# Tuning a minibinder against SarZ

The target is SarZ from Niallia, a helix-turn-helix transcriptional regulator. The sequence used here may cover just one domain.

Target sequence: MMQEGNTNYVIDDIIFSQKNLGFSRIIHDLDKVMFRYLTDRLDVLDISHIQALVIIYLMKNKEKDNYQKEIETTFGLTNPTLTVSIKSMEKKDLIIRKKSMKDGRYYNLNLTSKGESLYESCCDIYISIQKEFEKILSKEEEEKFREIAEKIMNHFKYL

Starting binder, 86 residues: MSKAERGERFLRRLKEIAGNPRLSSFVKSMAIKAMTGALIYTGEFDEESAEKFADALAELAQSKEEEVREQARDMARELRRHWGLQ

Computed backbone of the complex, before any changes:
């Protein structure tokens, strides 16, 4: 049997086909359904996924001063991205900025009572994702998928 | 180029892609996701551009193409929540 790299087949599946073929399509479709699961539930709370992460971070770190730069570093976000999200949260009365008593050049980020009230719901949403996977995947399947995902991520990270 | 000009070019490109009958729903869905991601993660756009883009996505959420409709709905909501839009 001749091995053929059918360029038109690959291009048609990626660019023109309505059918699900190829690994990049699988990854896209998985991301789409997982993001929808997450955003459908976060939309009920009137927050974005970034804002949910900020709420969780600030609740878990209530016992210390929390500055925007630390959140940026933790989640790999740029300053403009997080600034827009924090301003959106301020408009929704979820977060306030207070001048740091330790260093007056910096503002400490704190949740309002309204922001704190969303914490358990945010956590439950993320935990529910893992629970849904546990319903349909064995531990062996999960570990194999993790290996495959790491292999793919490492390959493209260093290109 | 200003953020406003970049936003208008971005919006025009979205409409061109979404309206192209030769592109699959998959390609249109990928474009919607990638362009929305740029509005969230790059810092290269202003609020007015984000609002106009969210409005365009809301229109695409009425698309007869299920994949486009669903992705546009999801991205419009996330974009609005991120920017604090109505």
């Amino acid at each position: 049997m001749m091995q053929e790299g059918n360029t038109n087949y690959v291009i048609d599946d990626i660019i023109f086909s309505q059918k699900n073929l190829g690994f990049s399509r699988i990854i896209h479709d998985l991301d789409k359904v997982m993001f929808r699961y997450l955003t459908d539930r976060l939309d009920v709370l009137d927050i974005s996924h970034i804002q949910a992460l900020v709420i969780i971070y600030l609740m878990k770190n209530k016992e210390k001063d929390n500055y925007q730069k630390e959140i940026e570093t933790t989640f790999g976000l740029t300053n403009p991205t997080l600034t827009v999200s924090i301003k959106s949260m301020e408009k929704k009365d979820l977060i306030i900025r207070k001048k740091s008593m330790k260093d007056g050049r910096y503002y400490n980020l704190n949740l309002t009572s309204k922001g704190e009230s969303l914490y358990e719901s945010c956590c439950d949403i993320y935990i529910s994702i893992q629970k849904e996977f546990e319903k349909i995947l064995s531990k062996e399947e999960e570990e194999k998928f993790r290996e495959i995902a790491e292999k793919i991520m490492n390959h493209f990270k260093y290109l | 180029m200003s953020k406003a000009e970049r936003g208008e070019r971005f919006l025009r490109r979205l409409k061109e892609i979404a309206g192209n009958p030769r592109l699959s729903s998959f390609v249109k869905s990928m474009a919607i996701k990638a362009m929305t991601g740029a509005l969230i993660y790059t810092g290269e756009f202003d609020e007015e551009s984000a609002e106009k883009f969210a409005d365009a996505l809301a229109e695409l959420a009425q698309s007869k193409e299920e994949e486009v409709r669903e992705q546009a709905r999801d991205m419009a909501r996330e974009l609005r929540r991120h920017w604090g839009l109505q």

The site on SarZ is mostly helical. It includes a charge-rich stretch from R25 to D43, a short loop from D46 to S48, the adjoining H49 to Q51, and a helical face from P80 to K92. The binder meets it mainly through helices 2 and 4.

All structures and binding outcomes here are computed, not measured. Each trial mutates the working design, meaning the best binder so far, and is compared with it.

## Trial 1: S29D

S29, in binder helix 2, hydrogen-bonds to target H28. Where S29D is made, predicted affinity is preserved. Aspartate keeps the hydrogen bond and adds a salt bridge to target K32, a gain perhaps offset by the cost of taking its charge out of water. The working design keeps serine.

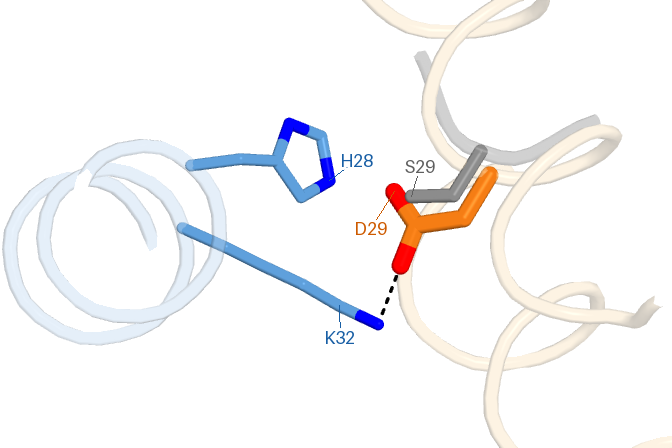
S29D beside target H28 and K32, with the old side chain gray, the new one orange and target residues blue. Dashes in these pictures mark polar contacts in a single prediction; a bond that most other predictions lack is treated as absent in the text.

## Trial 2: M30H and E67Q

Binder M30, in helix 2, rests against target H28. E67, in helix 4, forms a salt bridge with target R25 but also lies near the target's like-charged D29. Predicted binding by the double variant trails that of the working design, and no reliable bound arrangement emerges. Losing either the methionine's packing or the glutamate's charge could be responsible. Both mutations are dropped.

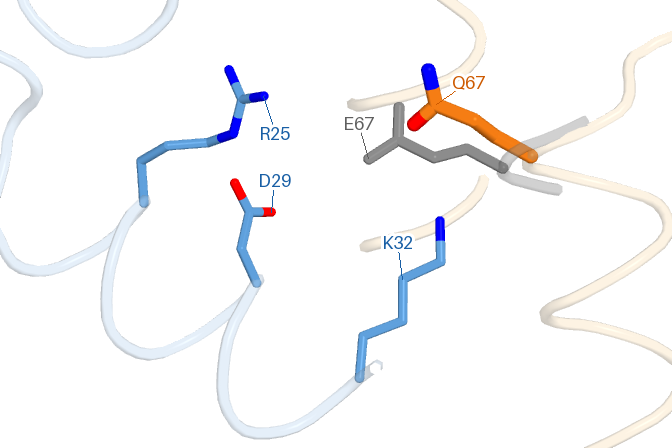
E67Q with target R25, D29 and K32.

## Trial 3: K33M

K33, in binder helix 2, pairs with target D31. Swapped into the working design, K33M leaves modelled binding about the same. Methionine leans against target H28, and binder Q71 picks up contact with target K32, so new packing may compensate for the lost salt bridge. Lysine stays.

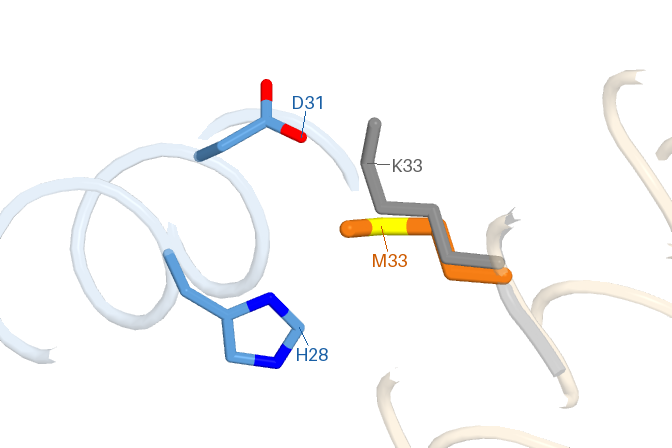
K33M with target H28 and D31.

## Trial 4: F26Y

The ring of F26, in binder helix 2, contacts target I14, R25 and H28. With F26Y, the predicted interaction is essentially undisturbed. Tyrosine holds on to R25 and H28 but leaves I14, and binder S29 loses its hydrogen bond to H28. Either aromatic ring seems to serve, and phenylalanine is retained.

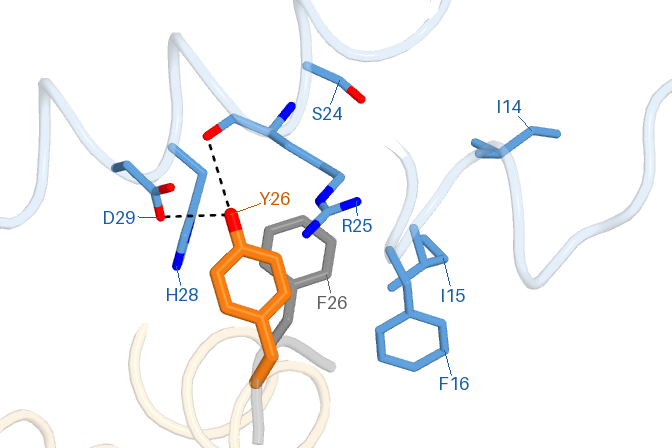
F26Y among target I14, I15, F16, R25 and H28.

## Trial 5: E78R

Binder E78, in helix 4, lies against target F35 and S48 and hydrogen-bonds to both the side chain and backbone of H49. For binding to SarZ, E78R is predicted to be strongly unfavorable. The variant cannot be placed on the target with confidence. Arginine is longer, positive and a hydrogen-bond donor, so it probably cannot replace a carboxylate that accepts bonds from H49. Glutamate stays.

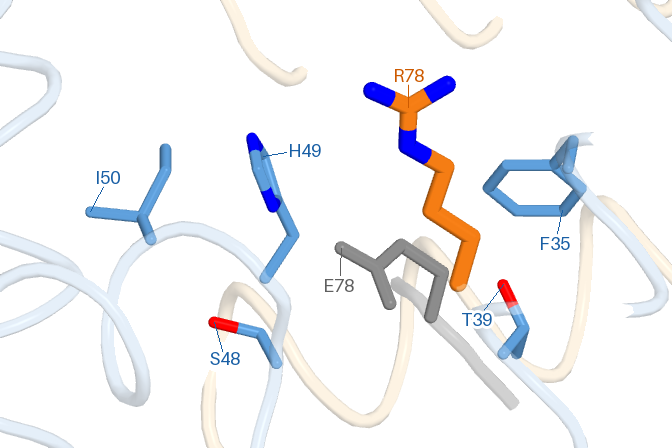
E78R with target F35, T39, S48, H49 and I50.

## Trial 6: R81N

R81, in binder helix 4, forms salt bridges with target D43 and D46 and lies along the D46 to S48 loop. It also makes backbone hydrogen bonds with target Q51, S88 and K92. Where R81N is made, computed affinity climbs.

Asparagine gives up the salt bridges but keeps the loop packing and backbone bonds, and it hydrogen-bonds to D43 and the backbone of I47. A compact amide may fit this loop better than a long, flexible cation, despite the acidic neighbors. R81N enters the working design.

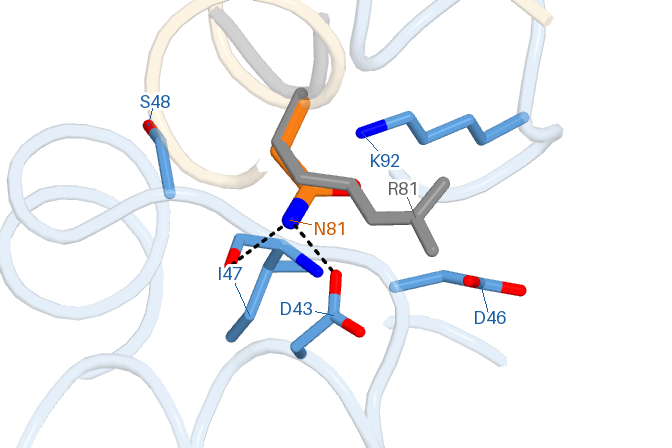
R81N with target D43, D46, I47, S48 and K92.

## Trial 7: R77K

In the current design, R77 of binder helix 4 makes salt bridges to target D40 and D43. Predicted binding by the R77K variant surpasses that of the working design. Lysine keeps the D40 bridge and lies against T39 and D43, while binder E78 gains packing with target H49. The slimmer side chain may let this turn of helix settle closer while still supplying a positive charge. R77K is carried forward.

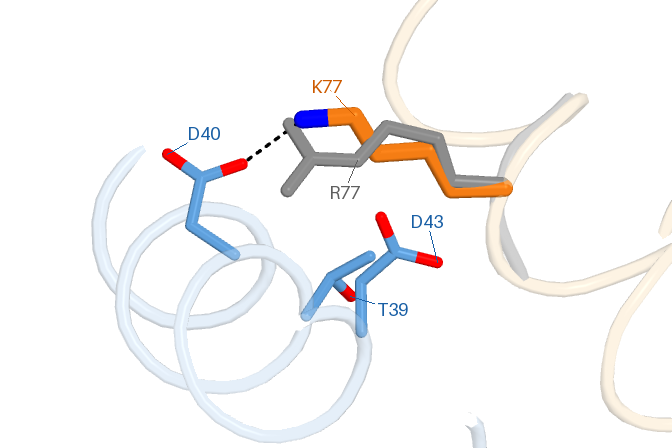
R77K with target T39, D40 and D43.

## Trial 8: H82Q

Binder H82, in helix 4, sits against target T81, V84 and S85. Introduced into the working design, H82Q does not appreciably alter expected binding. Glutamine makes hydrogen bonds with target S48, S85 and the backbone of T81. However, backbone bonds from binder I40 to T81 and binder W83 to target K91 disappear, so gains and losses may cancel. Histidine remains.

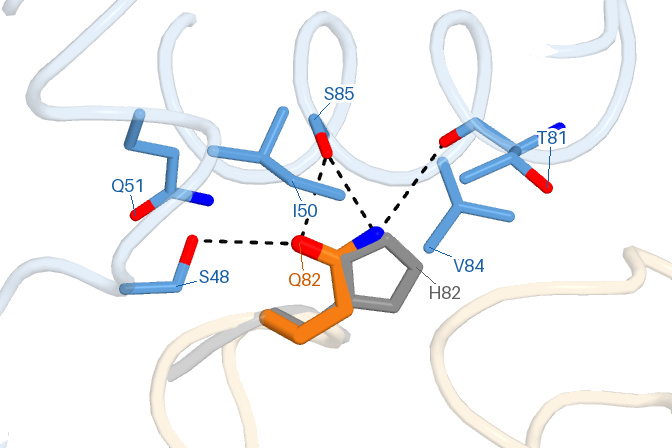
H82Q with target S48, I50, Q51, T81, V84 and S85.

## Trial 9: Y41K

Y41, in binder helix 2, nestles against target I50 and L77 and makes a backbone hydrogen bond with T81. Due to Y41K, the predicted interaction is severely undermined, and modelling finds no dependable complex. Lysine probably fails to cover this hydrophobic patch as a broad ring does, and it brings a charge that is costly to bury. Tyrosine is kept.

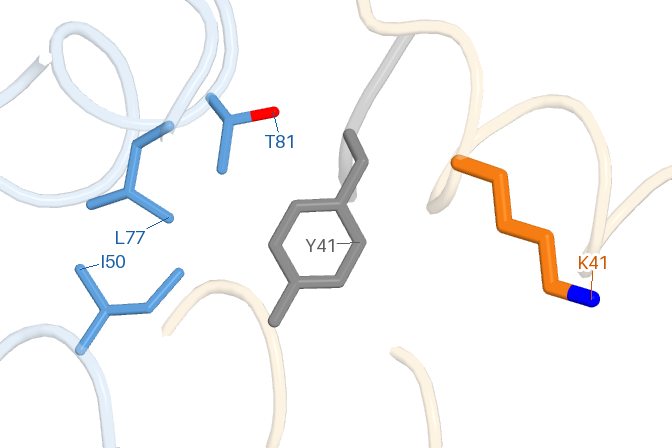
Y41K with target I50, L77 and T81.

## Trial 10: I40M

Next door in binder helix 2, I40 engages target T81 through a backbone hydrogen bond. I40M is predicted to have no real effect on binding. Methionine only grazes T81, binder Y41 loses contact with target L77, and binder H82 trades packing with target S85 for a hydrogen bond. The position appears to tolerate another nonpolar side chain, but isoleucine stays.

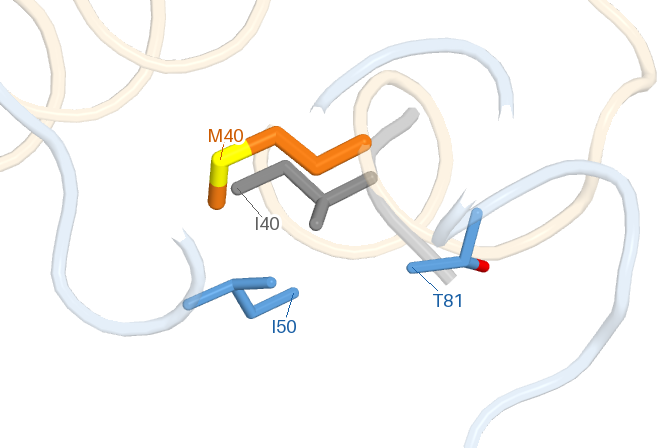
I40M with target I50 and T81.

## Trial 11: I40Q

Binder I40, with its backbone bond to target T81, now becomes glutamine. Where I40Q is made, predicted affinity falls sharply. The backbone bond survives, and binder Y41 and E78 even gain hydrogen bonds to target H49, so the contacts do not explain the drop. Since methionine is tolerated, the position may need a nonpolar side chain, possibly to support the binder's own fold. I40Q is discarded.

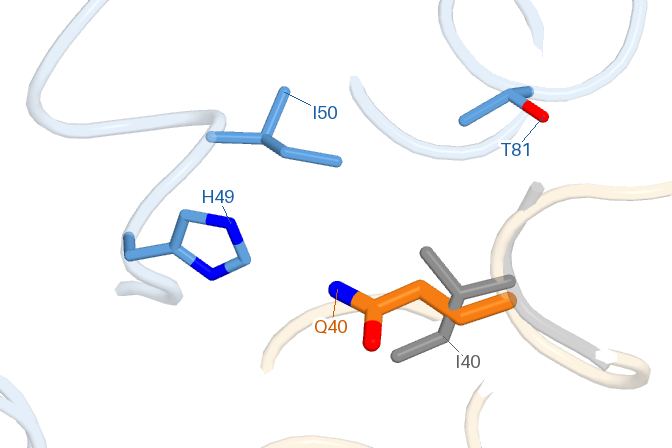
I40Q with target H49, I50 and T81.

## Trial 12: G84D

Binder G84, in the loop after helix 4, makes backbone hydrogen bonds with target S88 and K91. Computed binding by the G84D variant lags behind that of the working design. Aspartate touches target S88, K91 and K92 without forming a salt bridge. The glycine's backbone bonds vanish, as does the one between binder W83 and K91. Adding a side chain probably disturbs the backbone's close approach, and glycine is retained.

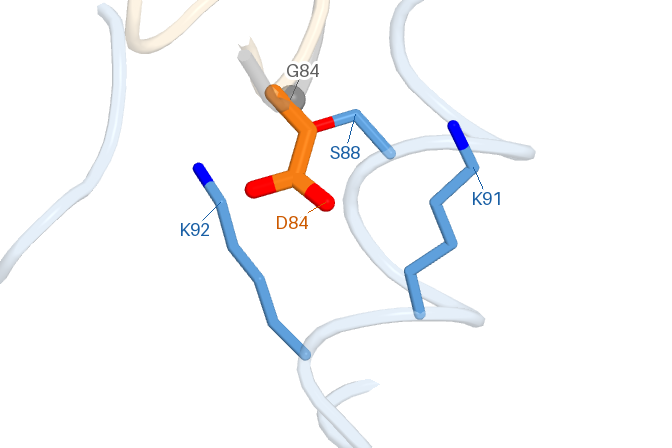
G84D with target S88, K91 and K92.

## Trial 13: S29D and Q71R

At this stage, binder S29 in helix 2 and Q71 in helix 4 only brush target H28 and K32. Swapped into the working design together, S29D and Q71R boost predicted binding.

Aspartate hydrogen-bonds to H28 and forms a salt bridge with K32, while arginine lies against K32. Binder E67 is also no longer close to the target's acidic D29, though binder V27 loses contact with target I15. Engaging K32 from both helices may help. S29D alone was neutral in an earlier background and Q71R is untested alone, so the credit belongs to the pair. Both are carried forward.

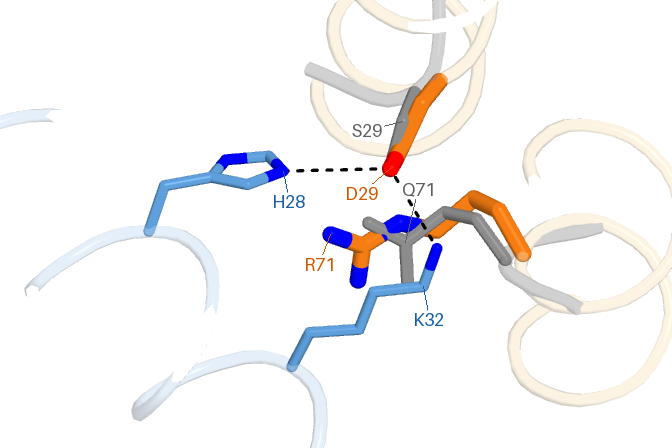
S29D and Q71R with target H28 and K32.

## Trial 14: N81S

Binder N81 follows the target's D46 to S48 loop, hydrogen-bonding to D43 and the backbone of I47. With N81S, the modelled interaction is greatly weakened. Serine still touches I47 and S48, but it loses those hydrogen bonds and the D46 contact, and binder W83 loses its backbone bond to target K91. Although polar, serine is probably too short to span the site. Asparagine stays.

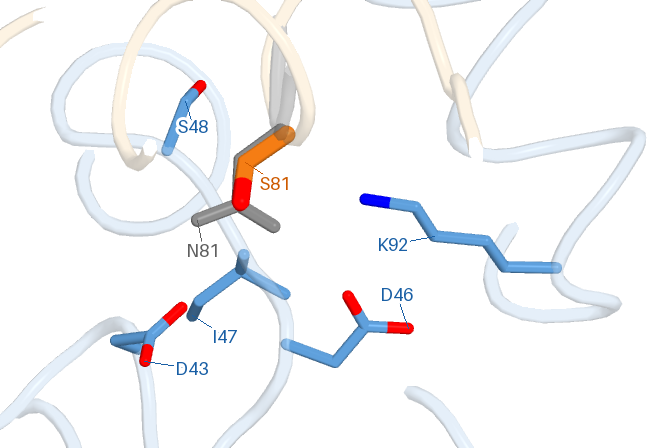
N81S with target D43, D46, I47, S48 and K92.

## Trial 15: N81L

Leucine, close to asparagine in size, now replaces binder N81 and its bonds to target D43 and I47. N81L is predicted to be unfavorable for binding. It fills the space against target D43, D46, I47 and S48 but cannot hydrogen-bond through its side chain. Together with arginine and serine, this suggests that the position needs both the right reach and a polar tip. The working design is unchanged.

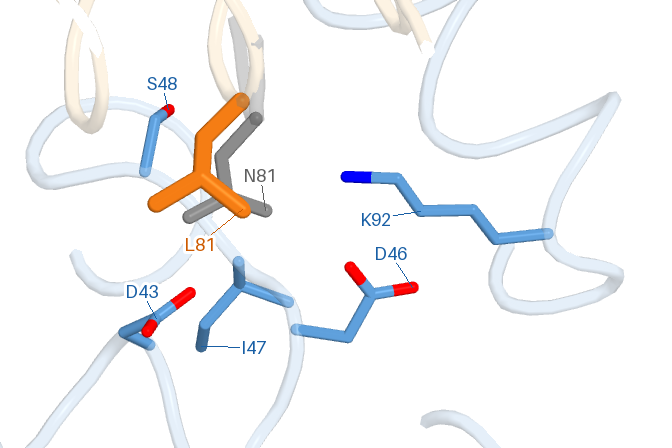
N81L with target D43, D46, I47, S48 and K92.

## Trial 16: K77I and E78Q

In binder helix 4, K77 pairs with target D40, while E78 contacts target F35, S48 and H49 and hydrogen-bonds to the H49 backbone. Where K77I and E78Q are made together, predicted affinity slips. Isoleucine still touches target T39 and D43 but loses the salt bridge. Glutamine keeps the glutamate's contacts and adds hydrogen bonds to T39 and H49. Removing either charge could be the cause, and neither mutation is adopted.

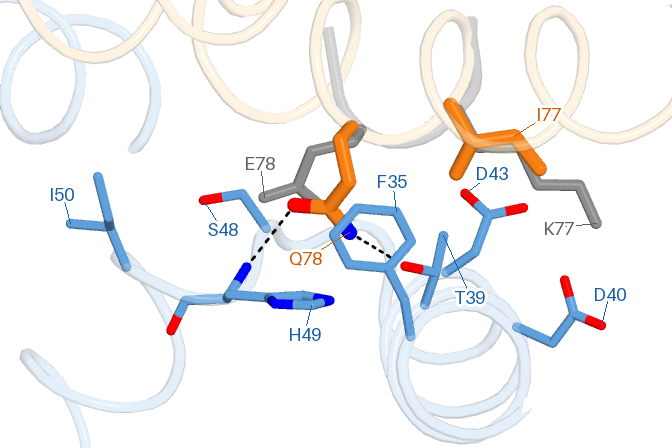
K77I and E78Q with target F35, T39, D40, D43, S48, H49 and I50.

## The final design

The best design, from trial 13, carries S29D, Q71R, R77K and R81N. It is predicted to bind far better than the starting binder, with a confidently modelled interface.

Final sequence: MSKAERGERFLRRLKEIAGNPRLSSFVKDMAIKAMTGALIYTGEFDEESAEKFADALAELAQSKEEEVRERARDMAKELRNHWGLQ

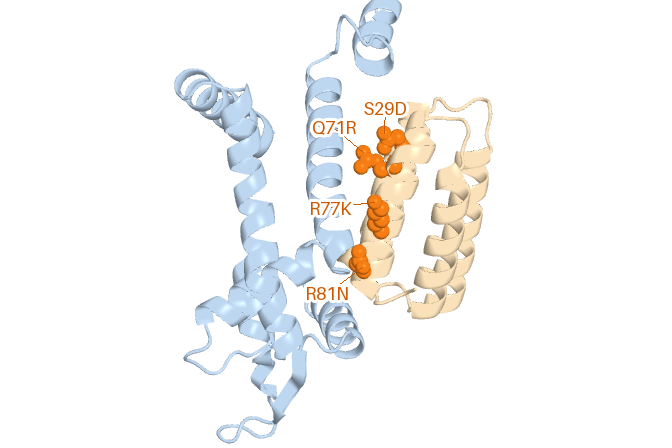
The final complex, with the target pale blue, the binder pale orange and side chains that differ from the start as orange spheres.

## What SarZ wants from a binder

The predictions favor an interface carried by the end of binder helix 4. Asparagine does best of the residues tried at 81, bonding to target D43 and I47. Glutamate at 78 suits target H49, lysine at 77 outperforms arginine opposite target D40, and glycine at 84 lets the backbone approach target S88.

In binder helix 2, they favor tyrosine at 41 against target I50 and a nonpolar residue at 40. Binder D29 and R71 are favored as a pair around target K32. Positions 26, 33 and 82 tolerate the substitutions tried, without gain.

The models argue against lysine at binder position 41, glutamine at 40, arginine at 78, serine or leucine at 81 and aspartate at 84. They also disfavor M30H with E67Q, and K77I with E78Q. Across these trials, an extra salt bridge or hydrogen bond does not guarantee better predicted binding, and a side chain's size and fit appear to matter as much as its charge.